# Minibinder mutations against a Salmonella cytoplasmic protein

The target is a cytoplasmic protein from Salmonella.

Target sequence: MKIEYQEGGAESRLVITSGFLWWRKHIHLVDEILLRVPQLRAVSEGFFIVTTTVSGFTADVLRAEMIVEGMGYKVMNAEMIHNSCIEADK

Starting binder sequence: SLSSAQASVEAFLAYARGLMEQGFSPREAAREVFRLFRASGMRPPRRTIEEVKEEVERRLKRGPEAFSSPEEEEIVRVMLEELREMLRQ

All structures and outcomes here are computed predictions, and none has been tested by experiment.

## L36E

Binder Leu36, in helix 2, rests against target Phe20. With L36E, the predicted affinity for the target stays about where it was. Glu36 still touches Phe20, probably through the nonpolar stem of its side chain, and binder Thr48 gains contact with target Gly46. The starting sequence remains the working design.

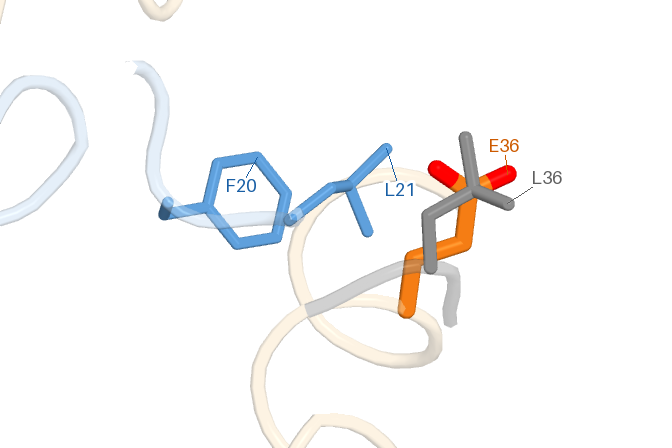
L36E beside target Phe20 and Leu21, with the old side chain gray, the new one orange and target residues blue. These views use one predicted model apiece and draw its polar contacts as dashes; a bond that most other predictions lack is treated as absent in the text.

## S8Q

Binder Ser8, in helix 1, hydrogen-bonds to the backbone of target loop residues Phe47 and Phe48. Due to S8Q, the predicted interaction is greatly reinforced. Gln8 lies against Phe47 and bonds to the backbone of target Phe48 and Ile49. Its greater length likely lets it combine nonpolar contact with hydrogen bonding farther along the chain. This becomes the working design.

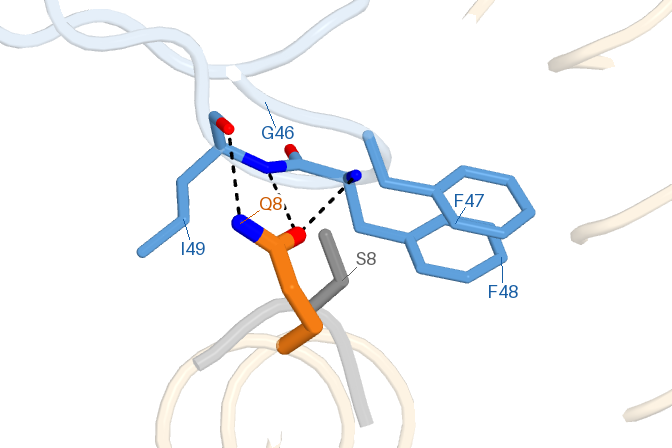
S8Q beside target Gly46, Phe47, Phe48 and Ile49.

## F34V

Binder Phe34, in helix 2, touches target Phe48. F34V, when compared with the working design, produces roughly equivalent predicted binding. Val34 has no steady target contact, but binder Ala11 now meets Phe48 and binder Tyr15 bonds to the backbone of target Phe20, which may offset the loss. The mutation is not kept.

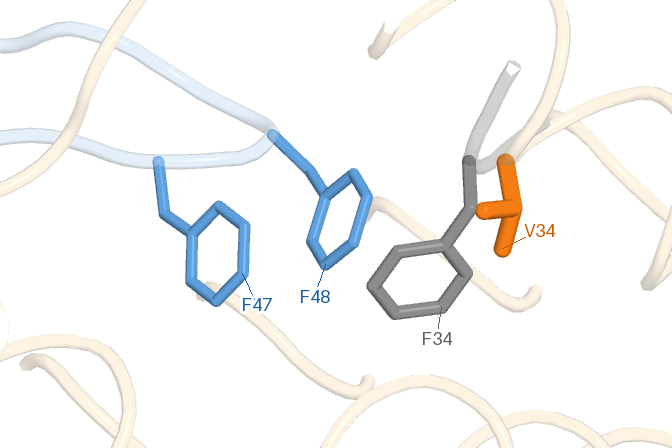
F34V near target Phe47 and Phe48.

## F12Y

Binder Phe12, in helix 1, also contacts target Phe48. F12Y leaves the modelled hold on the target much as it was. Tyr12 keeps the contact, and its hydroxyl apparently adds nothing useful. Phe12 stays.

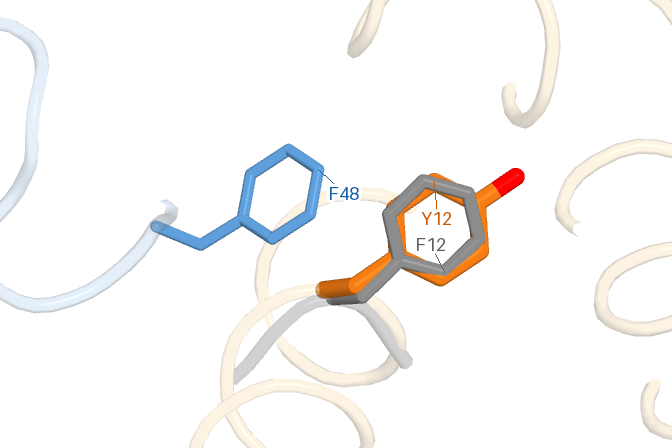
F12Y next to target Phe48.

## L36F and P44E

Binder Leu36 touches target Phe20, while Pro44, in a binder loop, touches target Phe47. With L36F and P44E, the predicted affinity falls. Both new residues keep those partners, and target Gly46 gains contact with binder Gln8 while losing binder Met42. A bulkier ring, a charge beside Phe47 or the loss of proline's rigidity could be responsible, but this design cannot separate them. Both mutations are dropped.

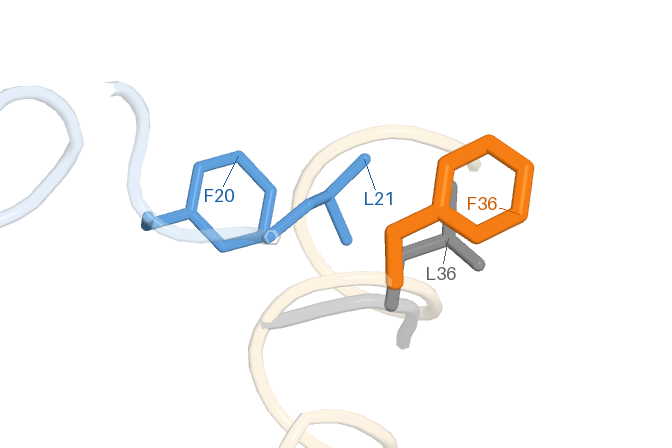
L36F beside target Phe20 and Leu21.

## M86Q

Binder Met86, in helix 4, reaches target Phe47. After M86Q, the predicted interaction is essentially undisturbed. Gln86 makes no lasting contact with the target, suggesting that the methionine contributes little. The working design is unchanged.

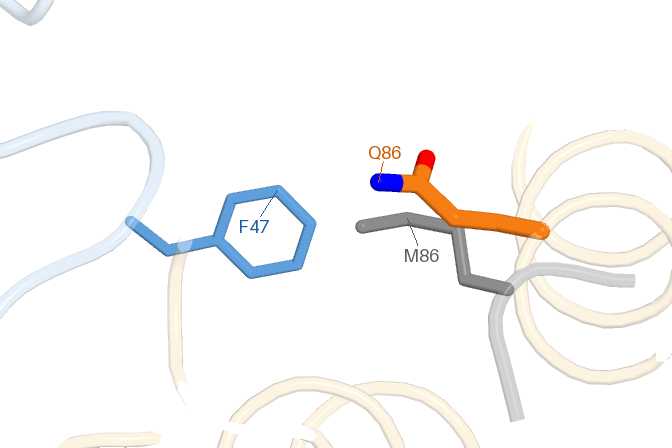
M86Q near target Phe47.

## L36M

Binder Leu36 lies against target Phe20. L36M produces predicted binding about equivalent to that of the working design. Met36 keeps the contact, as glutamate does in L36E, so leucine's exact shape seems unnecessary. The mutation is not carried forward.

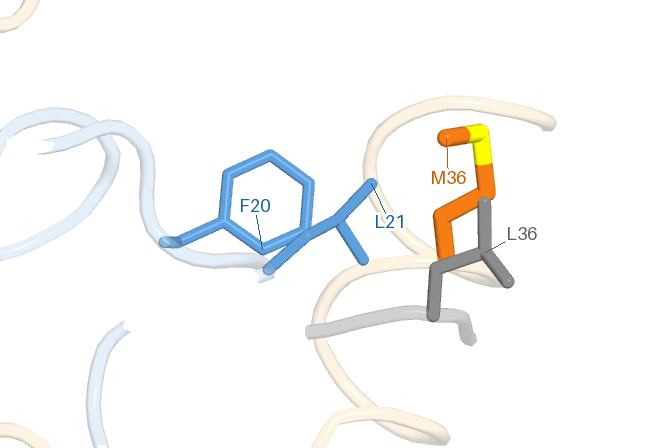
L36M beside target Phe20 and Leu21.

## Y15H and L36F

Binder Tyr15, in helix 1, and Leu36 both touch target Phe20. Y15H and L36F leave the predicted hold on the target looser. His15 and Phe36 still meet Phe20, and binder Ala11 gains target Phe48, so the contacts do not explain the decline. Both designs containing L36F fare worse, which casts suspicion on it, although neither isolates it. The pair is dropped.

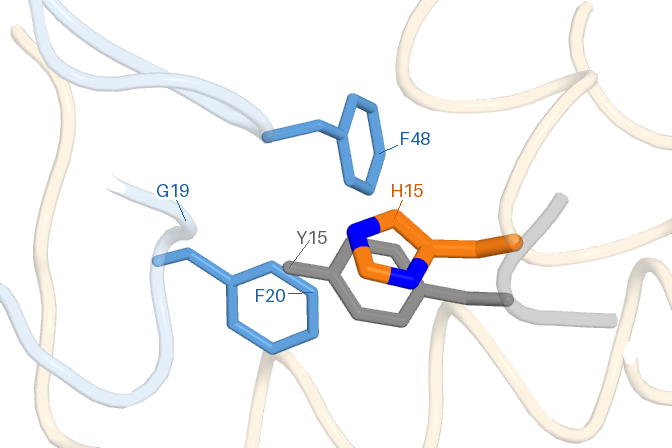
Y15H with target Gly19, Phe20 and Phe48.

## F12V

The ring of binder Phe12 sits against target Phe48. With F12V, the computed affinity stays roughly level. Val12 still reaches Phe48, while binder Val33 loses target Phe20 and binder Met79 loses target Phe48. An aromatic ring appears dispensable at position 12, but the working design retains it.

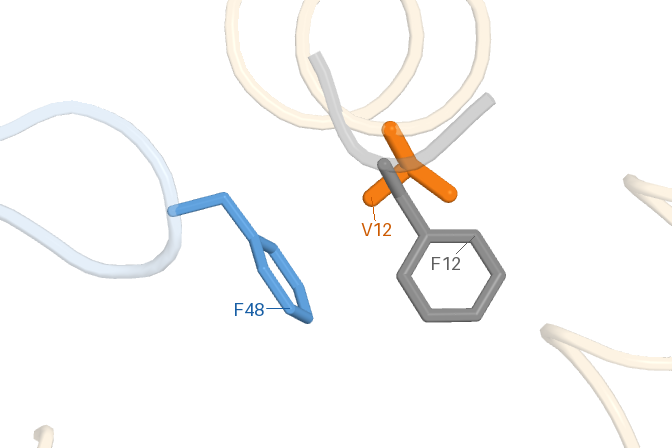
F12V next to target Phe48.

## Q8E

Binder Gln8 touches target Phe47 and bonds to the backbone of target Phe48 and Ile49. Following Q8E, the modelled interaction is largely undisturbed. Glu8 bonds to the target backbone from Phe47 to Ile49 and leans on both Phe47 and Ile49, while binder Ser40 loses its backbone bond to target Arg24. Glutamate shares glutamine's reach and can accept hydrogen bonds from backbone NH groups, which probably explains the match. Gln8 stays.

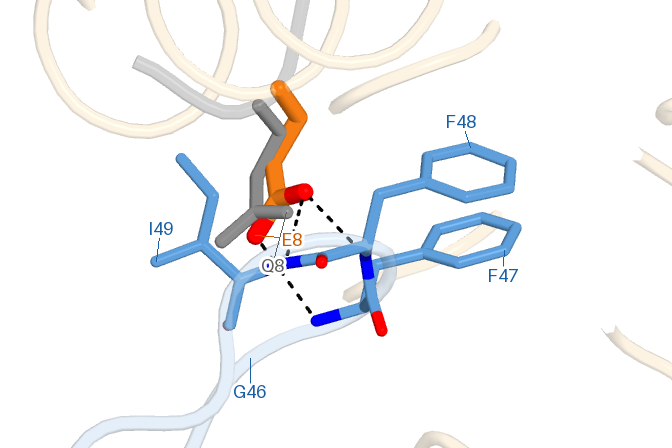
Q8E beside target Gly46, Phe47, Phe48 and Ile49.

## M42F and S68E

Both positions lie in binder loops: Met42 contacts target Phe20, Trp23, Gly46, Phe47 and Val50, whereas Ser68 has no steady target partner. M42F and S68E, when compared with the working design, produce tighter predicted binding.

Phe42 trades target Phe20 for Glu45 and keeps the other partners. Binder Gln8, Tyr15 and Phe34 gain contacts with target Ile49, Leu21 and Phe47, respectively, while binder Ser40 loses its backbone bonds to target Trp23 and Arg24. A rigid ring plausibly suits this largely nonpolar patch, but a contribution from Glu68 cannot be excluded. Both mutations enter the working design.

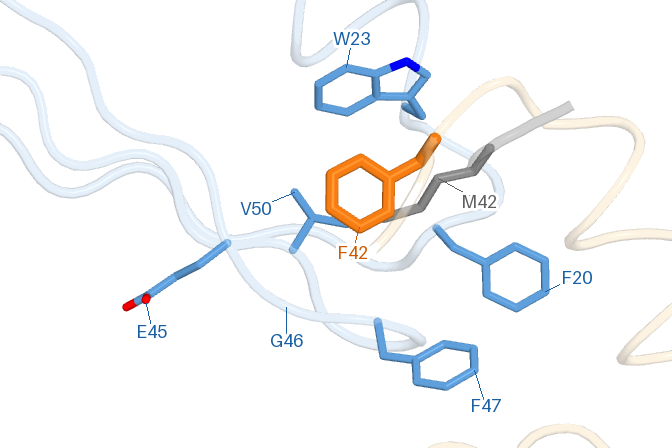
M42F among target Phe20, Trp23, Glu45, Gly46, Phe47 and Val50.

## F37W and I49W

Binder Phe37, in helix 2, meets target Phe20, Phe47 and Phe48, and the binder's own Ile49, in helix 3, touches Phe47. F37W and I49W leave the predicted hold much looser. Both tryptophans keep those contacts. Binder Trp37 and Gln8 gain bonds to the Phe47 backbone, while binder Met86 loses touch with that residue. The larger rings may crowd the target loop, though neither can be blamed individually. Both are discarded.

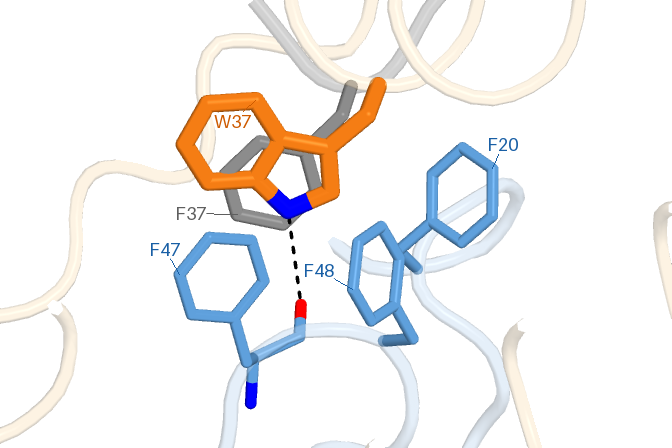
F37W among target Phe20, Phe47 and Phe48.

## S40Y

Binder Ser40, in helix 2, touches target Phe20 in the working design. With S40Y, the predicted affinity falls sharply. Tyr40 meets target Leu21 instead, binder Phe34 and Phe42 lose target Phe47, and binder Gln8 no longer rests against target Ile49. The large ring probably pushes the surfaces out of register. Ser40 stays.

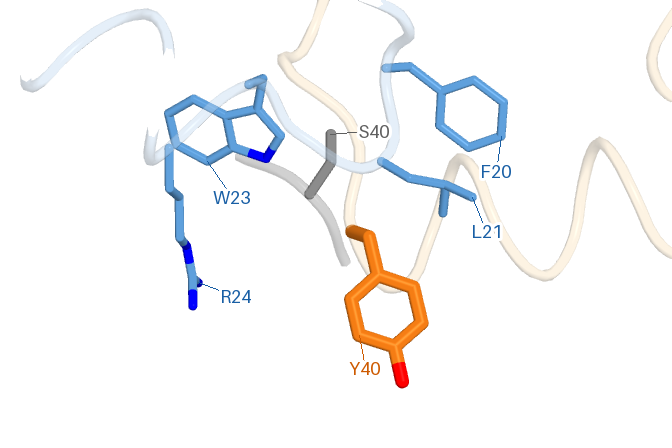
S40Y near target Phe20, Leu21, Trp23 and Arg24.

## A11L and F42D

Binder Ala11, in helix 1, touches target Ile49, and binder Phe42 covers target Trp23, Glu45, Gly46, Phe47 and Val50. Due to A11L and F42D, the predicted interaction is severely undermined. Leu11 adds target Phe48, but Asp42 retains only Trp23. A short, charged side chain on this nonpolar patch is a likely cause, although Leu11 may also contribute. Neither is kept.

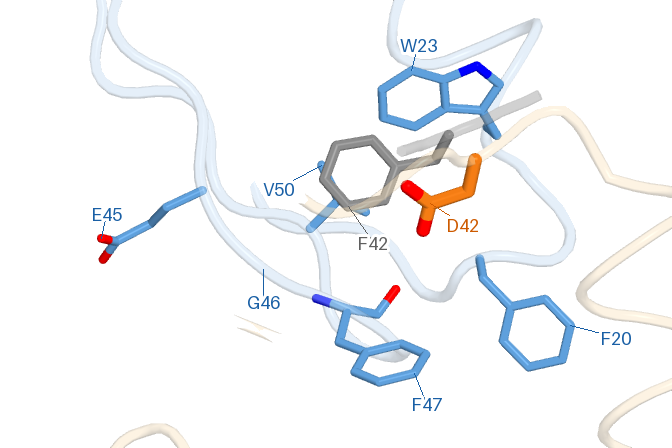
F42D among target Phe20, Trp23, Glu45, Gly46, Phe47 and Val50.

## F37H

Binder Phe37 sits among target Phe20, Phe47 and Phe48. F37H produces tighter predicted binding than the working design. His37 keeps these neighbours and hydrogen-bonds to the Phe47 backbone. Binder Gln8 also gains a bond to that backbone and touches target Gly46, while binder Tyr15 loses target Leu21.

Histidine seems to supply a polar partner without adding bulk. Trp37 bonds to the same backbone in the much poorer F37W and I49W design, so the bond alone guarantees no gain. F37H joins the working design.

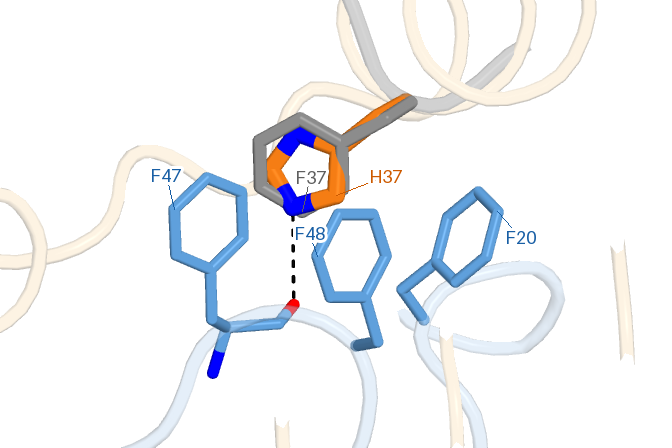
F37H among target Phe20, Phe47 and Phe48.

## Q8Y and F42H

Binder Gln8 touches target Gly46 and Phe47 and bonds to the target backbone from Phe47 to Ile49; binder Phe42 contacts target Trp23, Gly46, Phe47 and Val50. Q8Y and F42H leave the modelled hold looser.

Tyr8 touches target Gly46, Phe47 and Ile49 but bonds only to the Gly46 backbone. His42 loses Gly46 and bonds to the Phe47 backbone, which binder His37 no longer does. The rearranged hydrogen bonding may account for the decline. Both mutations are dropped.

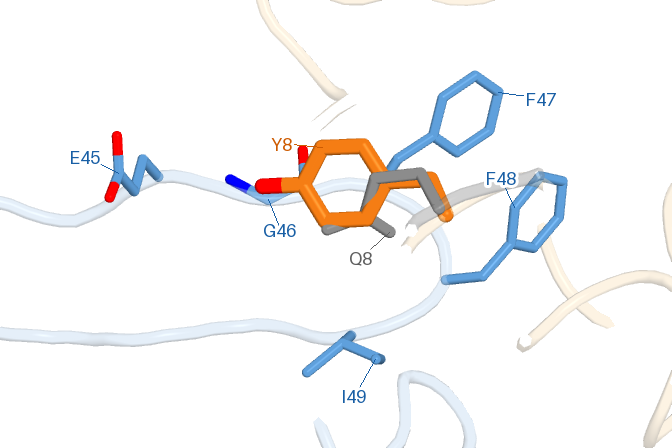
Q8Y beside the target segment from Glu45 to Ile49.

## F12A and F42H

Binder Phe12 touches target Phe48, and binder Phe42 spans target Trp23, Gly46, Phe47 and Val50. With F12A and F42H, the predicted affinity stays about the same. Ala12 still meets Phe48, and His42 again gives up Gly46 while bonding to the Phe47 backbone, this time with the bond from binder His37 intact. Unless the mutations offset each other, both are tolerated, which points toward Q8Y in the previous decline. Neither is carried forward.

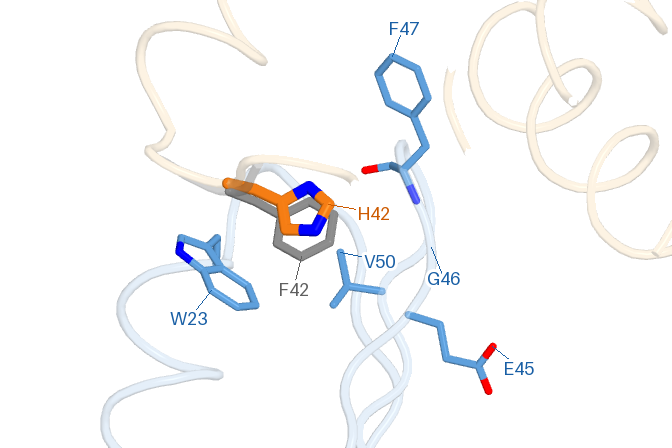
F42H among target Trp23, Glu45, Gly46, Phe47 and Val50.

## Q8F

Binder Gln8 bonds to the backbone of target Phe47, Phe48 and Ile49. Due to Q8F, the predicted interaction is badly undermined. The binder cannot be placed reliably on the target, so no new contacts can be described. Phenylalanine's side chain cannot make those hydrogen bonds, a likely reason, since serine, glutamine, glutamate and tyrosine here all bond to the target backbone. Gln8 stays.

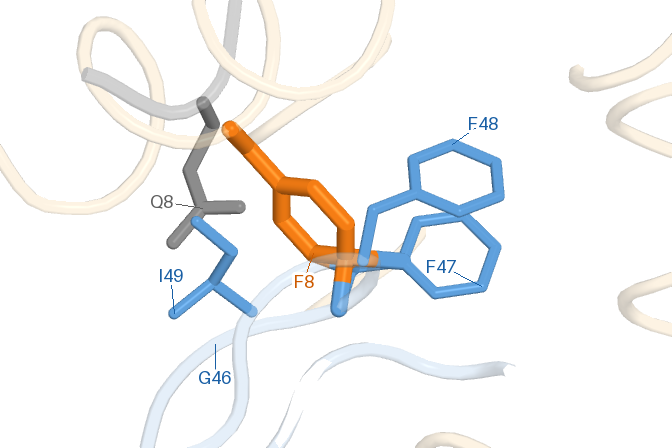
Q8F with target Gly46, Phe47, Phe48 and Ile49.

## Q8F and Y15W

Binder Gln8 bonds along the target backbone from Phe47 to Ile49, and binder Tyr15 touches target Phe20. Q8F and Y15W, when compared with the working design, produce far looser predicted binding. The binder's placement is again uncertain. Q8F alone already causes a large loss, so Trp15 offers no rescue and its own effect is unknown. Neither is kept.

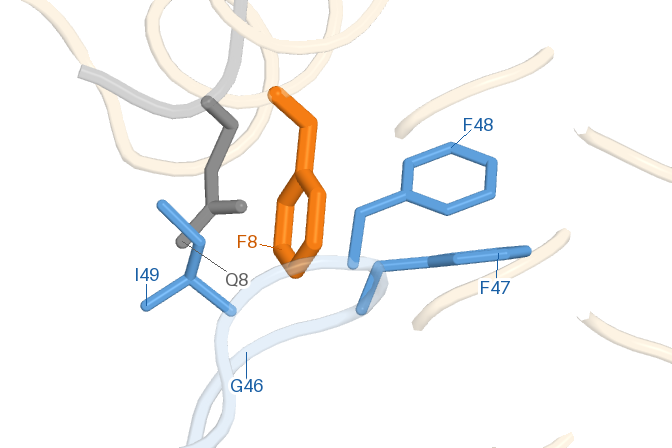
Q8F, in the design that also carries Y15W, with target Gly46, Phe47, Phe48 and Ile49.

## S8Q, F37H, M42F and S68E together

The best design carries these four mutations. It is predicted to bind far better than the start, and its interface is modelled with confidence.

Final binder sequence: SLSSAQAQVEAFLAYARGLMEQGFSPREAAREVFRLHRASGFRPPRRTIEEVKEEVERRLKRGPEAFESPEEEEIVRVMLEELREMLRQ

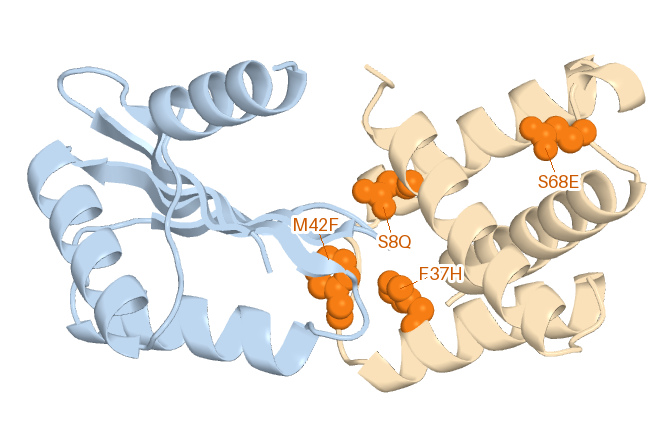
The whole final complex, with the target pale blue, the binder pale orange and side chains that differ from the start as orange spheres.

The predictions favor a binder that surrounds target Phe20, Phe47 and Phe48 with mostly nonpolar side chains while hydrogen-bonding to the target backbone from Phe47 to Ile49. Glutamine or glutamate at binder position 8 does best along that backbone, and histidine at 37 adds a bond while keeping the ring contacts. At binder position 42, facing target Trp23 and Val50, a ring appears suitable, either phenylalanine or histidine, though each is tested only alongside another mutation. Binder position 12 accepts a range of sizes, and the contacts from 34 and 86 each seem dispensable.

In the binder, the predictions argue most clearly against phenylalanine at 8 and tyrosine in place of the small Ser40. Paired mutations suggest, less firmly, avoiding tyrosine at 8, phenylalanine at 36, aspartate at 42, and tryptophans at 37 and 49 together.